Shaping a minibinder against a Phytophthora ENTH domain protein

Our target is an ENTH domain-containing protein from Phytophthora kernoviae, possibly just one domain of it. The site is largely helical, with exposed hydrophobic side chains among polar and charged ones.

The target sequence: MNRQVLAEATSLHDGPVPVYLMEEIANTSKASARDAEKIADFMLGRLNKSNLNVKLKALQIISFCIREGGPAFTEAIREEEQELSAYLRT

The starting binder, 87 residues long: SELRRELAALEAAIDDPDIEYIIFLIIFILLLLRIILVIVEDPELREEAREIYRRAERVHRRALRVFERRERRERRRSGRGGRRDDD

A model of the two together, with the target as the first chain:
């Protein structure tokens, strides 16, 4: 998956993540485990940005890909469970 | 937990003039918890996440009620809801 597409989907631009981009990302994630891992890593990296709108867009895409993007994506997110669950522990 | 503390702060701030920003942050917490509930397998962490999620849903509904009351109040003050006709 082209990183420019992922950057566009989580951009600072006003408005929601376009559904066609979320569908493209999810389909790519379903078709390729390698791309699923890359997409997951990219979105988790976007959660570390200071801009809240970028973070929200990343969460929306992660949620969509868990539902529509196949098991490789979910497993890639699960490998970073400790990072996400730290919000519960601290 | 950090999420529990952040949610409590948002609940305490529900009368803030910028209620839309408060709602935005509550939605952020809800999305994060939905993801956590899918990926976390530890039963104790899952139960805490469920508890925080239920609280976040309640705070979200309260924030929406506050937003709706402010929308009605704004309409009465502008006279668009028929106040001008009553005068």
């Amino acid at each position: 998956m082209n990183r420019q597409v992922l950057a566009e989907a989580t951009s600072l631009h006003d408005g929601p993540v376009p559904v066609y981009l979320m569908e493209e990302i999810a389909n790519t994630s379903k078709a390729s485990a390698r791309d699923a891992e890359k997409i997951a890593d990219f979105m988790l990296g976007r959660l570390n940005k200071s801009n809240l709108n970028v973070k929200l867009k990343a969460l929306q895409i992660i949620s969509f890909c868990i539902r529509e993007g196949g098991p490789a994506f979910t497993e890639a997110i699960r490998e970073e469970e400790q990072e996400l669950s730290a919000y519960l522990r601290t | 937990s950090e999420l529990r503390r952040e949610l409590a702060a948002l609940e305490a701030a529900i009368d803030d003039p910028d209620i839309e920003y408060i709602i935005f942050l509550i939605i952020f917490i809800l999305l994060l918890l939905r993801i956590i509930l899918v990926i976390v397998e530890d039963p104790e962490l899952r139960e805490e996440a469920r508890e925080i999620y239920r609280r976040a849903e309640r705070v979200h509904r309260r924030a929406l009620r506050v937003f709706e009351r402010r929308e009605r109040r704004e309409r009465r003050r502008s006279g668009r809801g028929g106040r001008r006709d009553d005068d």

The binder's second helix lies along the target's Leu52, Leu56, Leu59, Ile62 and Ile66, while its first and third helices meet the target near Tyr87 and Leu88. Structures and outcomes here all come from computation, with no assay behind any verdict. Every change is in the binder, and each mutant is built on and compared with the reference, the best design so far.

How is binding affected by Glu2→Gly/Phe28→Ser/Val38→Phe/Ala49→Leu? Very negatively, by prediction. In the reference, Phe28 rests on the target's Leu52, Lys55, Leu56 and Leu59, a surface that little serine could hardly cover. Glu2 lies against the target's Tyr87, and the larger residues at 38 and 49 may crowd its Ile66 and Leu88. The mutant has no dependable placement, so we cannot apportion blame.

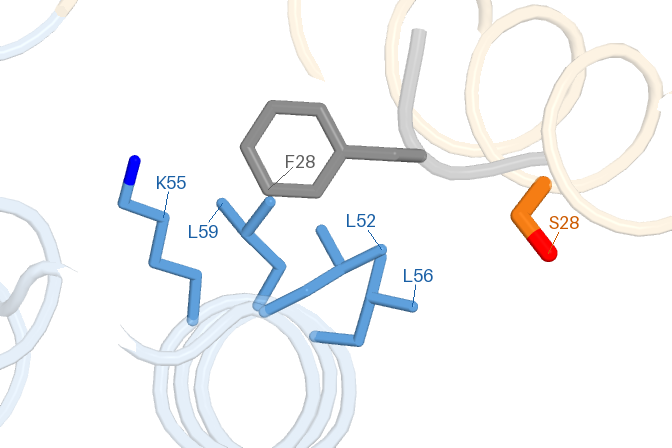
Phe28→Ser beside the target's Leu52, Lys55, Leu56 and Leu59, with the old side chain gray, the new one orange and target residues blue. Dashes in these pictures mark polar contacts in a single prediction; the discussion ignores those that don't recur across predictions.

Could you say whether Glu2→Lys/Tyr21→Lys/Leu33→Lys/Val40→Glu is favourable? No, it is predicted to be strongly unfavourable. Glu2 and Val40 contact the target's Tyr87 and Glu81, while Tyr21 and Leu33 only graze its Leu52 and Leu88. Glutamate near the target's Glu81 might be repelled, and lysines suit leucine neighbours poorly, but the new complex is too uncertain to confirm either idea.

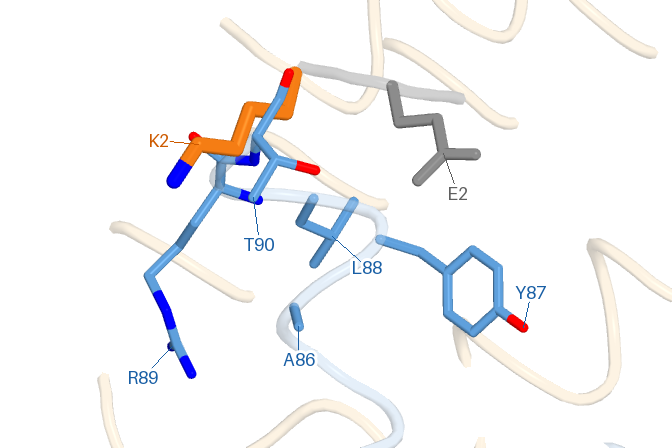
Glu2→Lys laid onto the reference pose, near target residues Ala86 to Thr90.

Does Glu2→Asp/Phe28→Tyr/Ile35→Gln/Leu45→Gly affect how the binder holds the target? It seems to: predicted binding weakens greatly, and no convincing arrangement emerges. Ile35 normally sits among the target's Leu59, Ile62, Ser63 and Ile66, where glutamine's amide would find few partners. Tyrosine adds a hydroxyl near the target's leucines, and glycine may loosen the binder's third helix. Any of these could contribute.

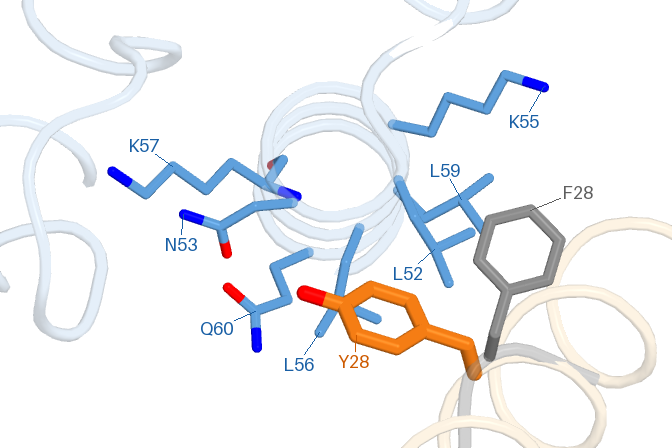
Phe28→Tyr laid onto the reference pose, with target residues including Leu52, Lys55, Leu56 and Leu59.

What does Leu3→Met do to binding? Very little, in the model. Both residues, in the first helix, lean on the target's Tyr87 and make a backbone-to-backbone hydrogen bond with it. That bond needs no particular side chain, and methionine is similarly greasy. The reference stays.

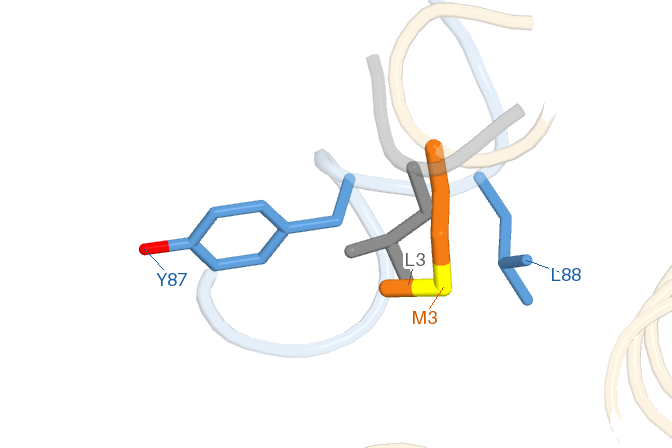
Leu3→Met beside the target's Tyr87 and Leu88.

Is Ile35→Val a favourable change? It is predicted to be neutral. The shorter valine keeps contact with the target's Ile62 but no longer reaches Leu59, Ser63 or Ile66. The contacts don't explain why that costs so little, though valine does preserve a branched, nonpolar shape. We keep isoleucine.

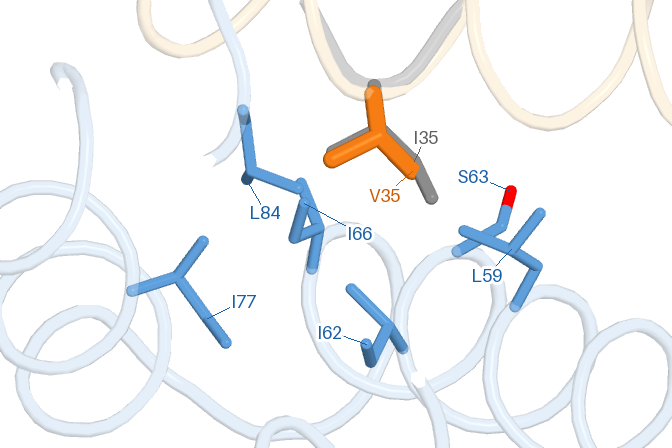
Ile35→Val among the target's Leu59, Ile62, Ser63, Ile66, Ile77 and Leu84.

Can you tell me whether Phe24→Lys affects binding? It seems to: predicted binding improves greatly. Phenylalanine, early in the second helix, offers only nonpolar contact with the target's Leu52 and Leu56. Lysine retains both contacts and adds a salt bridge to the target's Asp14 and a hydrogen bond to its Asn53. It probably suits this border because its hydrocarbon stem can lie on leucines while its charged tip reaches polar partners.

Elsewhere, the binder's Tyr21 and Ile27 settle against the target's Leu52 and Leu56, respectively, while Phe28 loses Leu56 and Val38 loses a backbone hydrogen bond to the target's Arg78. This mutant becomes the reference.

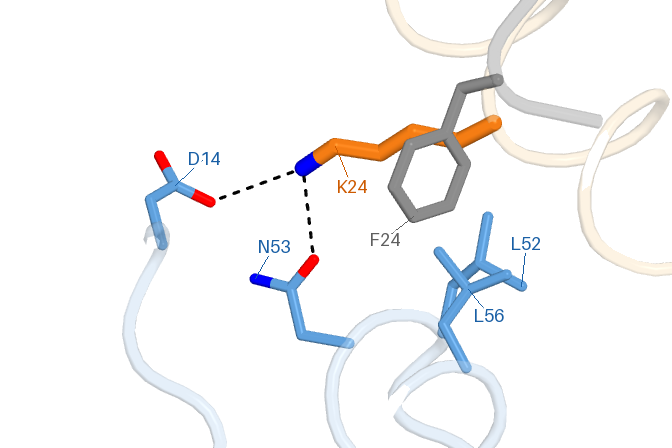
Phe24→Lys with the target's Asp14, Leu52, Asn53 and Leu56.

How does binding respond to Glu48→Asp? It hardly does, as computed. Either acid, in the third helix, only brushes the target's Leu88, so shortening the side chain while keeping its charge has little to disturb. Glu48 remains.

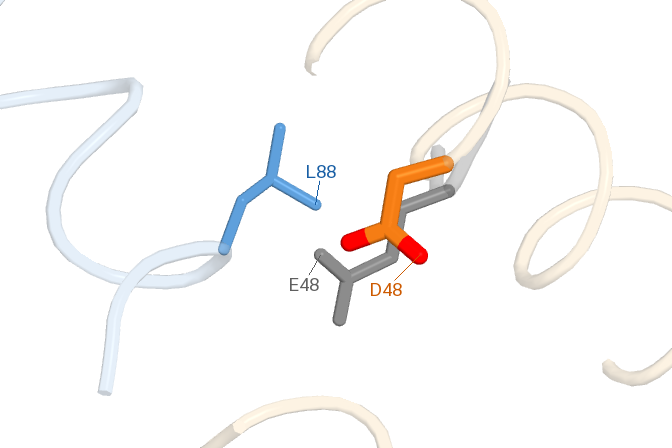
Glu48→Asp near the target's Leu88.

Would you call Glu2→Tyr/Leu10→Ala/Phe28→Ile/Asp42→Glu favourable? Yes, it is predicted to be favourable. In the loop after the second helix, Asp42 has no steady partner, whereas the longer glutamate forms a salt bridge with the target's Arg89. Ile28 keeps phenylalanine's contacts with the target's Leu52, Lys55 and Leu59 and recovers Leu56. Tyr2 still lies on the target's Tyr87, though without the backbone hydrogen bond, and position 10 has no lasting target contact either way.

The binder's Leu32 also gains contact with the target's Leu59, and at the target's Glu81 a backbone hydrogen bond from Glu41 replaces contact from Val40. The salt bridge and the fit of isoleucine are plausible causes, but neither is tested alone. All four changes enter the reference.

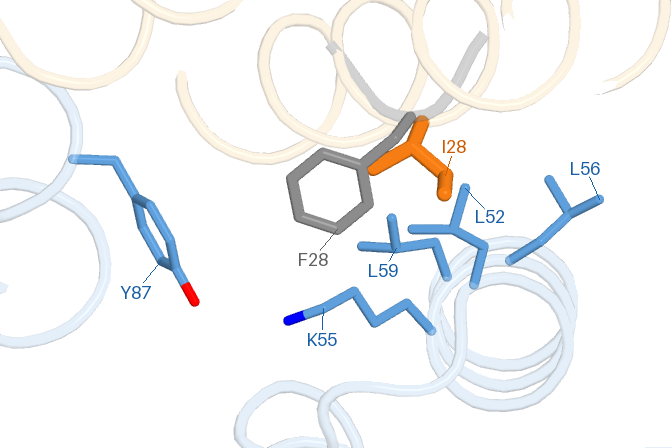
Phe28→Ile with the target's Leu52, Lys55, Leu56, Leu59 and Tyr87.

Does Tyr2→Phe/Lys24→Arg/Ile35→Gln/Leu45→Phe alter binding? Apparently so: it is predicted to weaken sharply, with no reliable docking. Arginine keeps the charge at 24 but may fit the target's Asp14 and Asn53 differently. Position 2 loses a hydroxyl beside the target's Tyr87, and position 45 grows beside its Leu88. Glutamine again replaces Ile35 against the target's Leu59, Ile62 and Ile66, which makes it a suspect, though it never appears alone.

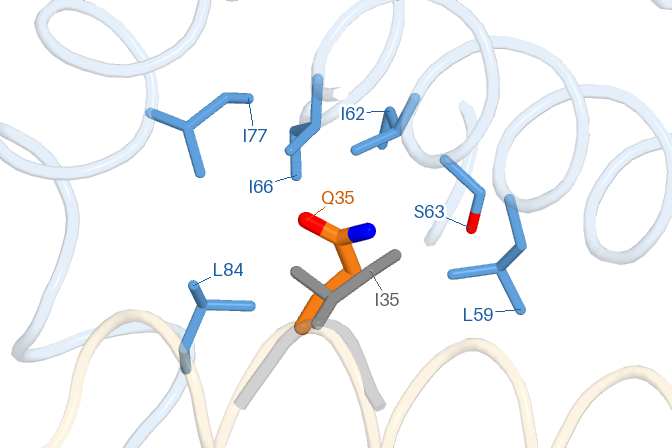
Ile35→Gln laid onto the reference pose, among target residues including Leu59, Ile62 and Ile66.

How is binding affected by Ile27→Glu? It isn't, really, according to the prediction. Isoleucine rests on the target's Leu56, and glutamate scarcely reaches it. Presumably this position is peripheral enough for a charge to stay in water. The reference keeps Ile27.

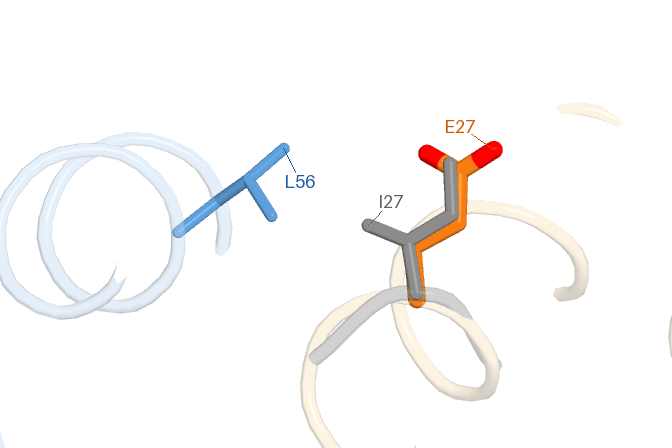
Ile27→Glu beside the target's Leu56.

Could you say whether Leu25→Met helps? It is modelled as neither helpful nor harmful. Leucine's contact with the target's Leu52 fades to a glancing one with methionine. The binder's Tyr21, Lys24 and Ile28 also cover that leucine in the reference, which may make the loss affordable. Leu25 stays.

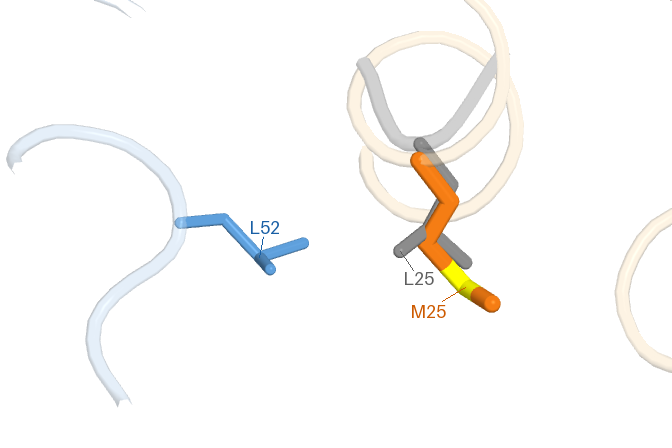
Leu25→Met beside the target's Leu52.

Does Ser1→Pro/Leu3→Ser/Leu31→Pro/Glu48→Arg make a difference? It seems to: expected binding is far weaker, and the binder finds no clear position. Leu31 sits within the second helix against the target's Leu59, and proline, lacking a backbone NH, could distort that helix. Serine at 3 also removes hydrophobic bulk from beside the target's Tyr87, while positions 1 and 48 border its Leu88. We cannot separate these effects.

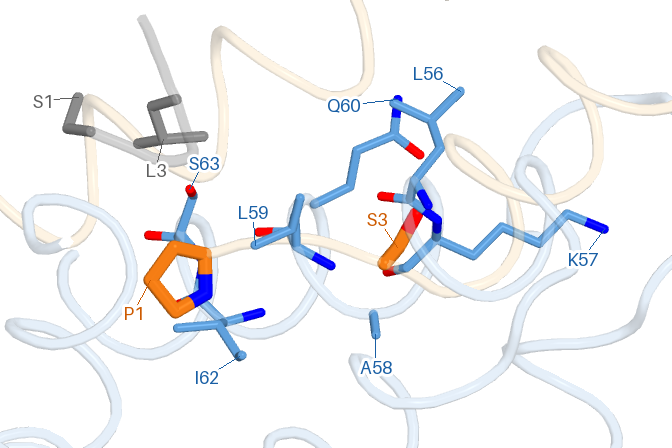
Leu3→Ser and Ser1→Pro laid onto the reference pose, with target residues including Leu56, Leu59, Ile62 and Ser63.

What happens to binding with Tyr21→Leu? Next to nothing, by prediction. Leucine lies against the target's Leu52 just as tyrosine does, suggesting that this spot near the start of the second helix needs neither ring nor hydroxyl. We retain Tyr21.

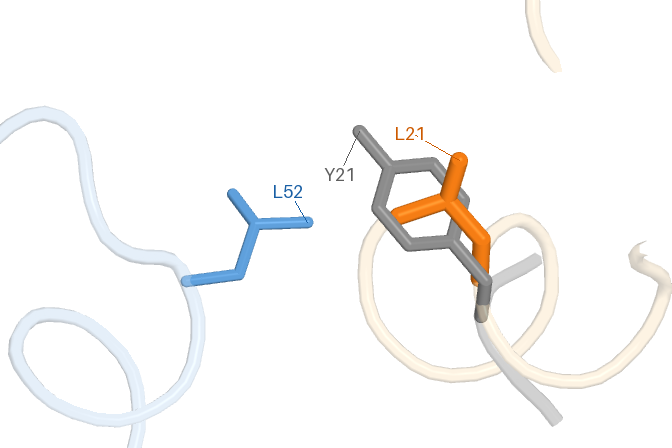
Tyr21→Leu beside the target's Leu52.

Is Ile39→Asp favourable for binding? No, it is predicted to be very unfavourable, and here a single change is responsible. Ile39, at the end of the second helix, nestles among the target's Ile77, Arg78, Glu81 and Leu84. Aspartate would remove that hydrophobic contact and put a negative charge near Glu81, which nearby Arg78 apparently cannot offset. That is an inference, since the mutant yields no trustworthy complex.

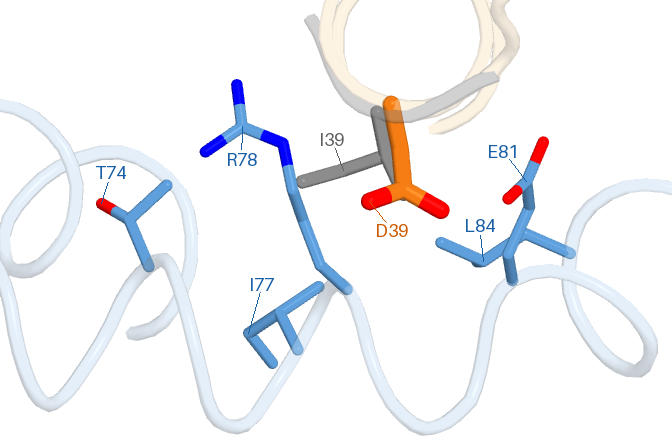
Ile39→Asp laid onto the reference pose, among the target's Thr74, Ile77, Arg78, Glu81 and Leu84.

Can you tell me whether Glu41→Pro affects binding? It doesn't appear to, in the model. This loop residue trades its backbone hydrogen bond with the target's Glu81 for simple contact, and the binder's Val40 now touches the target's Ser85. Loops often accommodate proline more readily than helices do, and the new contacts may compensate. The reference is unchanged.

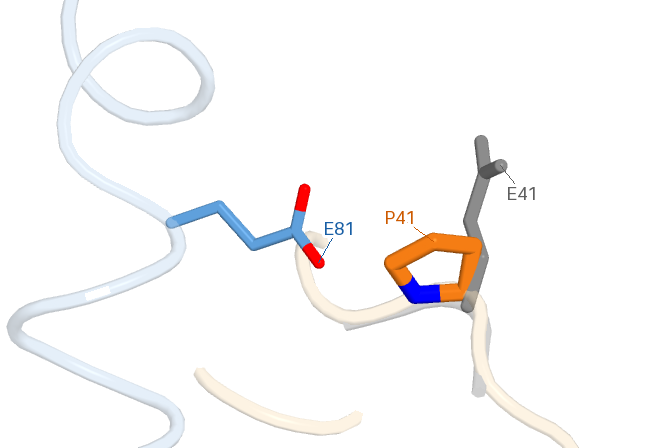
Glu41→Pro beside the target's Glu81.

How does binding fare with Leu3→Asp/Tyr21→Asp/Leu31→Lys/Ile36→Met? It is predicted to suffer badly, with no credible pose remaining. The original residues meet the target's Tyr87, Leu52, Leu59 and Leu88, respectively. Methionine is a mild replacement, but the others bring charges to largely nonpolar contacts. The cost of taking those charges out of water is a likely explanation, without singling out any one.

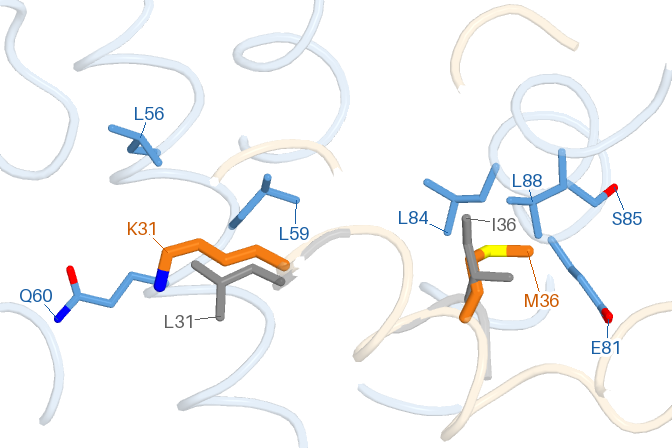
Ile36→Met and Leu31→Lys with target residues including Leu56, Leu59, Leu84 and Leu88.

Would Leu3→Met be favourable on the present reference, with tyrosine next door? It is again predicted to be neutral. Methionine keeps the contact and backbone hydrogen bond with the target's Tyr87 and now reaches its Leu88 too. An extra contact need not make a better design, and Leu3 stays.

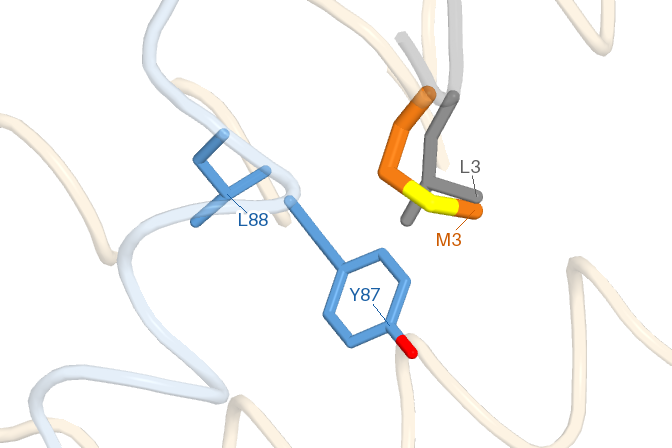
Leu3→Met on the updated reference, beside the target's Tyr87 and Leu88.

The best design overall therefore carries Glu2→Tyr/Leu10→Ala/Phe24→Lys/Phe28→Ile/Asp42→Glu. It is predicted to bind far better than the start, with a confidently modelled interface.

Its sequence: SYLRRELAAAEAAIDDPDIEYIIKLIIIILLLLRIILVIVEEPELREEAREIYRRAERVHRRALRVFERRERRERRRSGRGGRRDDD

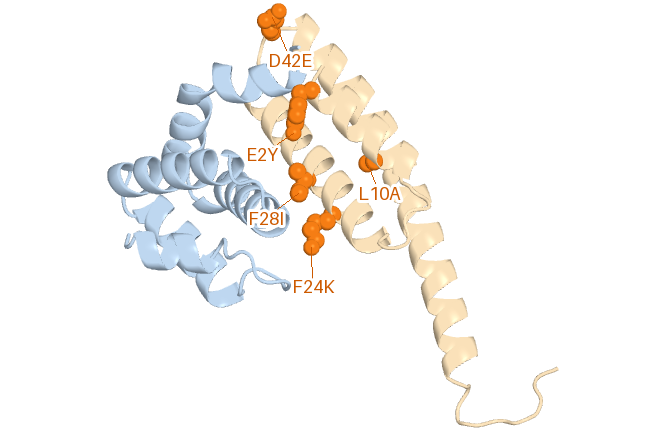
The whole final complex, target pale blue and binder pale orange, with side chains that differ from the start as orange spheres.

So what does this target want? The predictions favour a hydrophobic helix face with charged partners at its edges. Binder positions 28, 31, 32 and 35 cover the target's stretch from Leu52 to Ile66 with aliphatic side chains, and Ile39 fits against its Ile77 and Leu84. The binder's Tyr2, Leu3, Ile36, Leu45 and Ala49 supply largely nonpolar contact around the target's Tyr87 and Leu88. The clearest gain is lysine at 24, reaching the target's Asp14 and Asn53. Glutamate at 42, paired with the target's Arg89, is favoured as part of a group.

The predictions tolerate similar side chains at binder positions 3, 21, 25, 35 and 48, glutamate at 27 and proline at 41, without rewarding them. They argue most directly against aspartate at 39. Less certainly, because these changes come only in combinations, they discourage serine or tyrosine at 28, glutamine at 35, proline or lysine at 31, and small polar residues at 3. They favour placing a charge where the target offers it a partner, and keeping the centre of the interface nonpolar.